Q: The target is a bacterial DUF6429 domain-containing protein: MDEQDIDTDRIDEAVLALMFLTLHDLDRTSGTCRAWKTFDWDALGRLYEGGLINNPVGKAKSVVLTSAGRERCERLFHGLFCARRKASV

The starting antibody Fv is: VH: QVQLQQSGPRLVRPSQTLSLTCAISGDSLGSLYFFLSWIRQSPSRGLEWLGRTVINADGNNYYAVSVKSRITVNPDTSRNQFTLQLNSVTPEDTALYYCARLKRKSKDSYYFQYWGQGTLVTVSS VL: QSALTQPASVSGSPGQSITISCTGTSSDVGNYKSVSWYQQHPDKAPKVLLYDVSKRPSGVSSRFSGSKSGNTASLTISGLQAEDQADYHCSSYAGDNTFVFGGGTKLTVL

Folding the sequences together gives this model.
Amino acid sequence: MDEQDIDTDRIDEAVLALMFLTLHDLDRTSGTCRAWKTFDWDALGRLYEGGLINNPVGKAKSVVLTSAGRERCERLFHGLFCARRKASV
Amino acid sequence: QVQLQQSGPRLVRPSQTLSLTCAISGDSLGSLYFFLSWIRQSPSRGLEWLGRTVINADGNNYYAVSVKSRITVNPDTSRNQFTLQLNSVTPEDTALYYCARLKRKSKDSYYFQYWGQGTLVTVSS
Amino acid sequence: QSALTQPASVSGSPGQSITISCTGTSSDVGNYKSVSWYQQHPDKAPKVLLYDVSKRPSGVSSRFSGSKSGNTASLTISGLQAEDQADYHCSSYAGDNTFVFGGGTKLTVL
């Protein structure tokens, strides 16, 4: 019952956003980087099939974010977790 | 809420290329990615899945074996749309063509969540 | 020649329950829980009723239920209503990012 109402799009956004906290090994040539991958495997699978991370299956503790994945990761993190200011002065 | 609006010519001659467009609107512009599929329907074969592609991100495309040699689906992220091209058509390609959002829930768990209105394409001389 | 076998037609009276079968193979329905059902009224696009065998999207009546045993999935419509008269299609994941559909079932409400 409750599982039918789970919004997996929002879960995937949260997972990608939280990867910001462990971003490392920026490749300035390709615009890719790595993040730790200790998240739900189904969310990682959806992000992989959606082209935001490379294949998460393997021995490494991290996964490669594609250039699109890295850009969206940063925007999502700041949008979800950074304090907002009122529009007017 | 996602909406899929289809367009394209309704009559195509044999040996030509069938070209159809599916435009995505609604909350889809905020999503990280979309899997979109083309599915066709005919009286003799019913519903037939043709392929899947991804928009808004880099990803893999997959096509049904029956059309793999003749099909291309091109996403256009700037216009939020997909274009199906099916080459070398015959009268057996006459069908009602749908685009649909393919939703993945978990490993090997998929369904066609939203469907376009359909475009009837006739292939004849 | 559809990959999944459905009865061509079924019928029932208002208030009754009916069941539509969808039989595949061990390579699709028998191997995956990714079985879904679609309702299609005349001249309309299909609309999803069930996914993952038995799960209902928001807005789908609880009169629609699903089950699976072996290579056969079933859609059950309880409390049959005139508006349920439509074509019903099943689909299954078939591995390697491919999908198959049933031939469809015409439901007539008498």

A: The structures and the effects on binding are all computational predictions, and none has been measured experimentally.

Q: Numbering each chain sequentially, what does VH R104D do?

A: This CDR-H3 arginine lies against target G45, R46 and E49, hydrogen-bonding to the G45 backbone and forming a salt bridge with E49. The swap is expected to reduce affinity sharply. The variant cannot be placed reliably, but aspartate probably brings repulsion where arginine complemented E49.

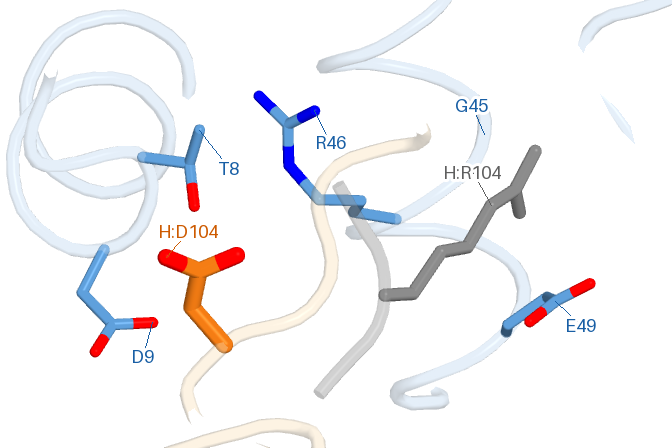
VH R104D is laid onto the earlier pose, old side chain gray and new orange, with target G45, R46 and E49 in blue. Throughout, dashed lines are the polar contacts of just the one model drawn; a bond that most other predictions lack is treated as absent in the text.

Q: What about VH F35R, in CDR-H1?

A: The phenylalanine rests on target E49 and G50. With arginine, the modelled interaction gets weaker. No dependable pose emerges, though the result suggests that a positive charge near E49 cannot replace the ring's packing.

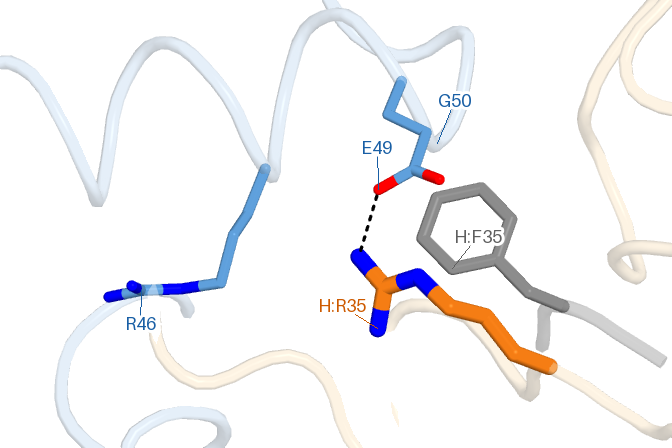
VH F35R is shown with target R46, E49 and G50.

Q: And VH Y33D, in the same loop?

A: The tyrosine hydrogen-bonds to target D12 and lies against R46, G50 and L52. Aspartate is predicted to destabilize the complex. Its placement is uncertain, but it plausibly sacrifices aromatic packing and repels D12.

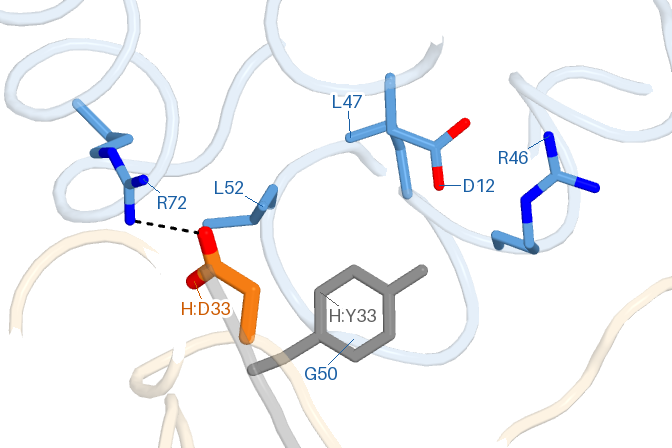
VH Y33D appears with target D12, R46, G50 and L52.

Q: How does VH K105L fare?

A: This CDR-H3 lysine hydrogen-bonds to the backbone of target I6, while its own backbone bonds to R46. The modelled interface improves, making this variant the incumbent. Leucine keeps only the R46 bond, and framework VH Y62 gains a hydrogen bond to target E49. VH R104 loses its salt bridge and its packing against target G45, and VH A57 leaves target L52. These mixed changes do not clearly explain the gain.

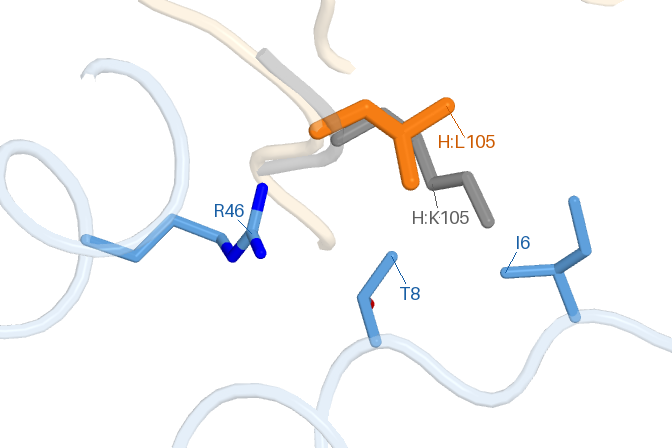
VH K105L is drawn beside target I6, T8 and R46.

Q: What happens on adding VH N60R?

A: The CDR-H2 asparagine only grazes target Y48 and E49. Arginine is expected to enhance affinity and is carried forward. It settles against both residues and makes a backbone-to-backbone hydrogen bond with E49. Its longer side chain probably supplies packing that holds the loop closer.

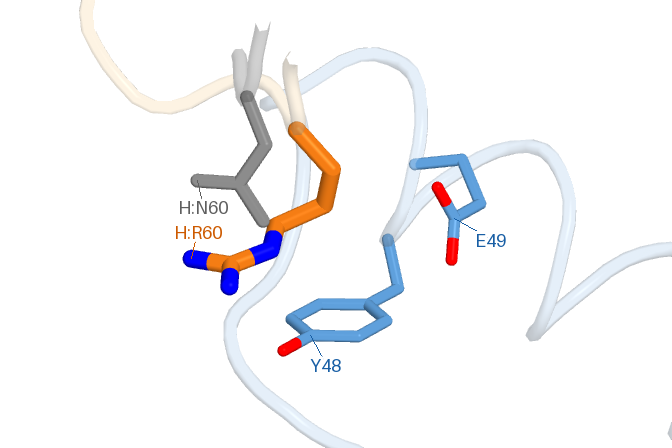
VH N60R is shown with target Y48 and E49.

Q: What does VH G30T do?

A: In the incumbent, this CDR-H1 glycine's backbone hydrogen-bonds to target R72. Predicted affinity stays about the same, so glycine remains. Threonine makes no lasting contact, and VL K55 leaves target E3, suggesting that neither interaction is essential.

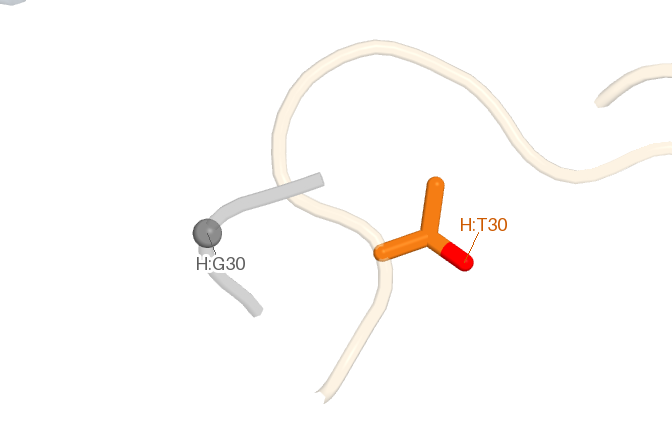
VH G30T is shown with the old binder laid onto the new pose and no target residue close enough to draw.

Q: What is the effect of VH F35L?

A: The phenylalanine lies over target E49 and G50. With the swap, the modelled interface deteriorates. Leucine touches only E49, VH R60 loses its hold on that residue, and VH D58 leaves target G51. VH R104 and VH Y110 gain bonds to E49, apparently without making up for the broad ring.

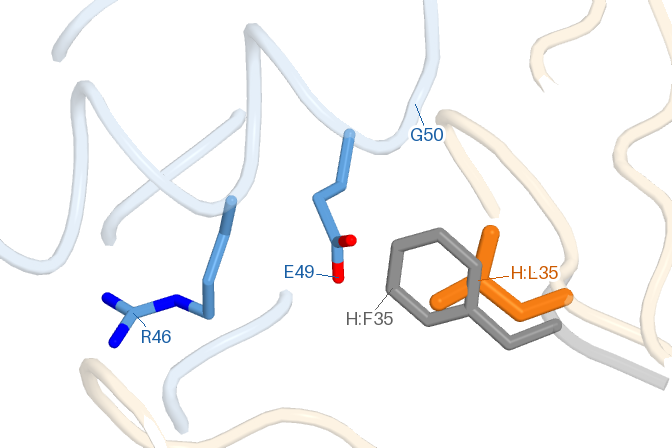
Target R46, E49 and G50 accompany VH F35L.

Q: And VH R60A?

A: Arginine here covers target Y48 and E49 and shares a backbone bond with the latter. The modelled interaction gets much weaker. Alanine scarcely reaches E49, while VH Y33, N56 and D58 lose contacts along target G50 to L52, despite new backbone bonds to R72. The long side chain likely helps seat neighbouring residues too.

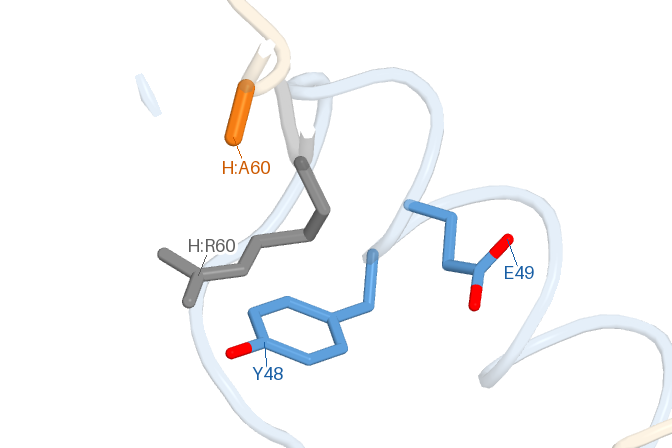
VH R60A appears beside target Y48 and E49.

Q: How does VH F35R behave in the current incumbent?

A: The ring still sits on target E49 and G50, and this time the swap is predicted to destabilize the complex greatly. Arginine finds no stable partner, and VH R60 and VH Y62 both release E49, although VH K103 gains a salt bridge to target D7. Phenylalanine seems to support the whole cluster around E49.

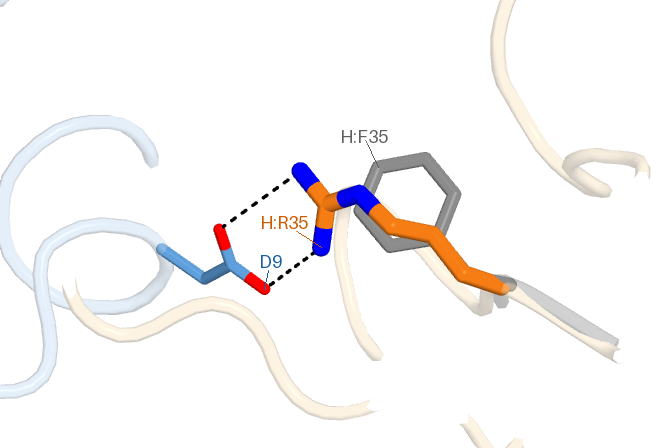
VH F35R is shown with target D9, the old binder laid onto the new pose.

Q: What about VL K55H, in CDR-L2?

A: The lysine leans on target E3. The modelled interaction is essentially unchanged, and the incumbent stays. Histidine hydrogen-bonds to target D5 instead, and VH Y33 adds packing against target D12. One peripheral contact may simply be replacing another.

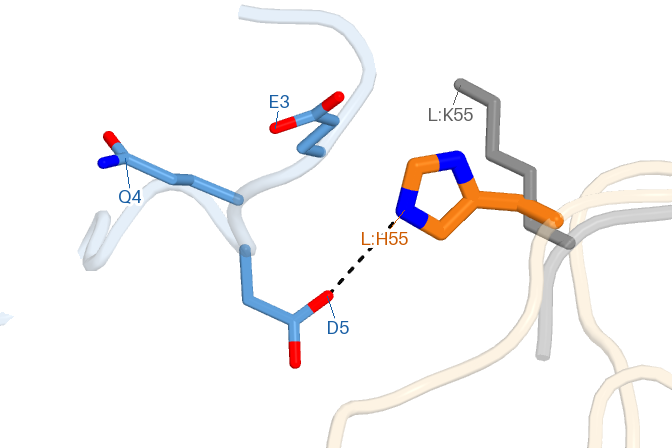
VL K55H is drawn with target E3, Q4 and D5.

Q: What follows from VH L32Y?

A: This CDR-H1 leucine nestles among target D12, E13, L16, L52, R72 and L76. Tyrosine is expected to reduce affinity. It touches only R72, which loses its bonds to the backbones of VH G30 and S31, though VH L29 and Y33 gain some packing. The ring is probably too bulky for this partly hydrophobic pocket.

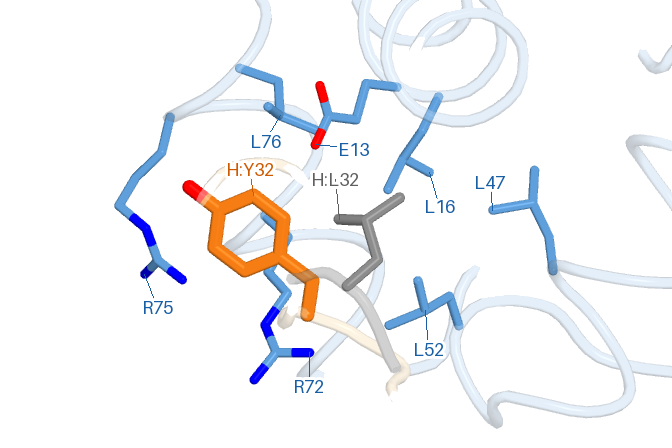
VH L32Y appears with target E13, L16, L52, R72 and L76.

Q: And VH Y33W?

A: Tyrosine bonds to target D12 and contacts R46, G50 and L52. With tryptophan, the modelled interface deteriorates severely. The new ring merely brushes target D9, VH L32 loses target L16 and L52, and VH G30 loses its bond to target R72. Taken with the aspartate variant, this suggests that tyrosine's size and hydroxyl suit the site.

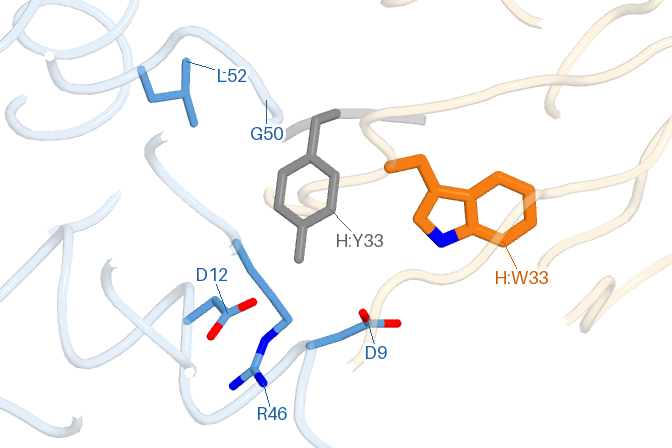
VH Y33W is shown with target D9, D12, R46, G50 and L52.

Q: What does VL R56S do?

A: This CDR-L2 arginine has no persistent target contact. Expected affinity hardly moves, and the swap is not kept. Serine is equally disengaged, and VL K55 loses target E3, consistent with this loop contributing little.

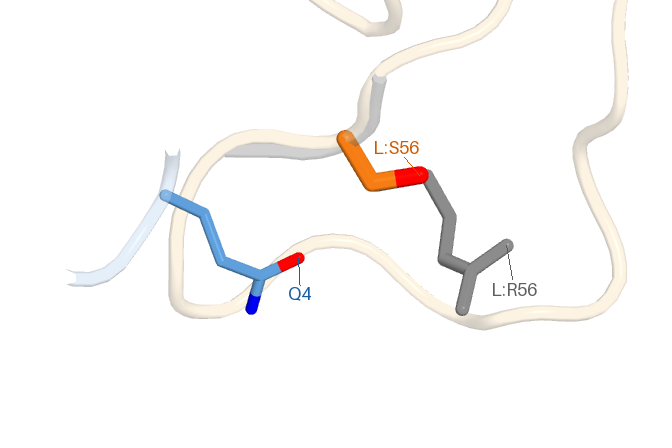
VL R56S is drawn with target Q4.

Q: How about VH R101P?

A: The CDR-H3 arginine forms a salt bridge with target D9. Proline is predicted to destabilize the complex substantially. It makes no lasting contact, VH R104 shifts from target E49 to R46, and the VH K107 backbone gains a bond to target D42. Losing the charge pair is a likely cause, and proline may also reshape the loop.

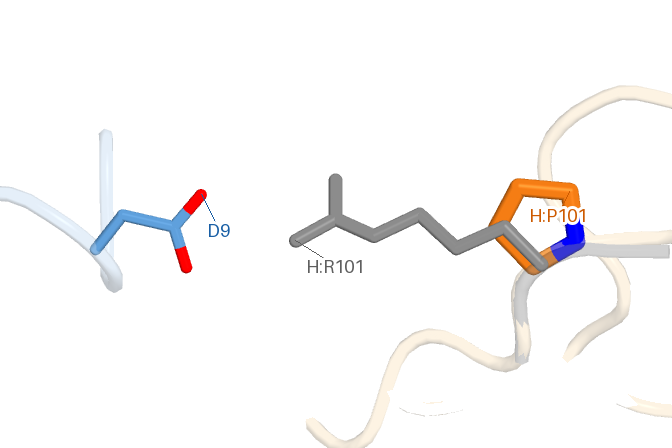
VH R101P appears with target D9.

Q: And VH R52K, in CDR-H2?

A: This arginine pairs with target E49. The modelled interaction gets weaker with lysine. The salt bridge survives and VH R104 gains contacts, including its own bridge to E49, but VH Y62 loses its hydrogen bond there. Arginine's flat, branched tip may organize this cluster in a way that charge alone cannot.

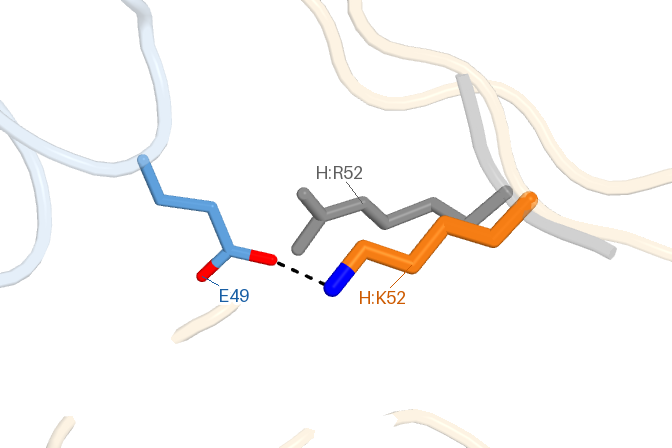
VH R52K is shown beside target E49.

Q: What happens with VH I55T?

A: This CDR-H2 isoleucine makes no sustained contact with the target. Threonine is expected to enhance affinity, and the variant becomes the incumbent. The new residue makes no sustained contact either, and VL K55 leaves target E3, so the contacts do not explain the gain.

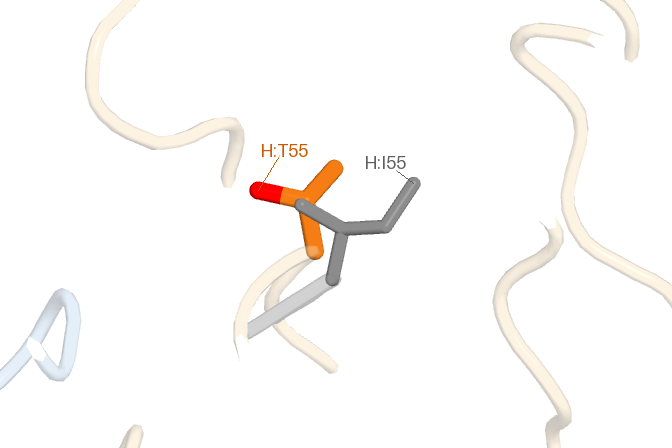
VH I55T is shown with no target residue near enough to draw.

Q: Which variant ranks highest overall?

A: VH K105L + N60R + I55T, whose modelled interaction is far stronger than the starting design's and whose interface is confidently predicted: VH: QVQLQQSGPRLVRPSQTLSLTCAISGDSLGSLYFFLSWIRQSPSRGLEWLGRTVTNADGRNYYAVSVKSRITVNPDTSRNQFTLQLNSVTPEDTALYYCARLKRLSKDSYYFQYWGQGTLVTVSS VL: QSALTQPASVSGSPGQSITISCTGTSSDVGNYKSVSWYQQHPDKAPKVLLYDVSKRPSGVSSRFSGSKSGNTASLTISGLQAEDQADYHCSSYAGDNTFVFGGGTKLTVL

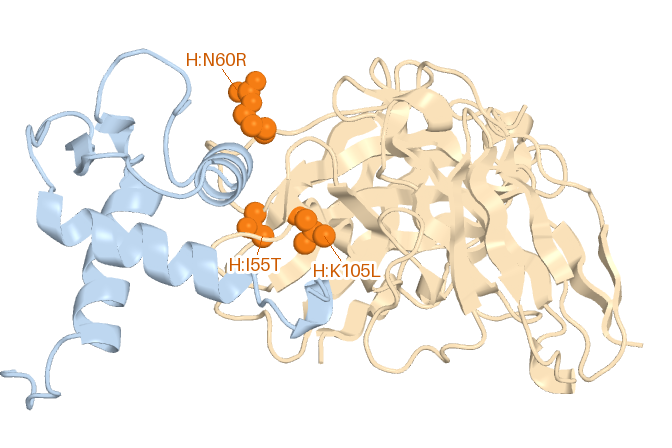
The whole final complex shows the target in pale blue, the binder in pale orange and the changed side chains as orange spheres.

Q: What does this target want from a binder?

A: The predictions favor closely fitted CDR-H1 side chains: leucine at VH 32 in the pocket by target L16, L52 and L76, tyrosine at VH 33 reaching D12, and phenylalanine at VH 35 over E49 and G50. They also favor arginines at VH 52, 60 and 104 around target E49, and at VH 101 opposite D9. Leucine at VH 105 and threonine at VH 55 are preferred for less clear reasons, while VH 30, VL 55 and VL 56 tolerate the swaps tried.

The predictions argue against aspartate at VH 33 or 104, bulkier residues at VH 32 or 33, losing the ring at VH 35, truncating VH 60 and proline at VH 101. Shape appears to matter alongside charge on this acidic surface, since even lysine at VH 52 lowers predicted affinity.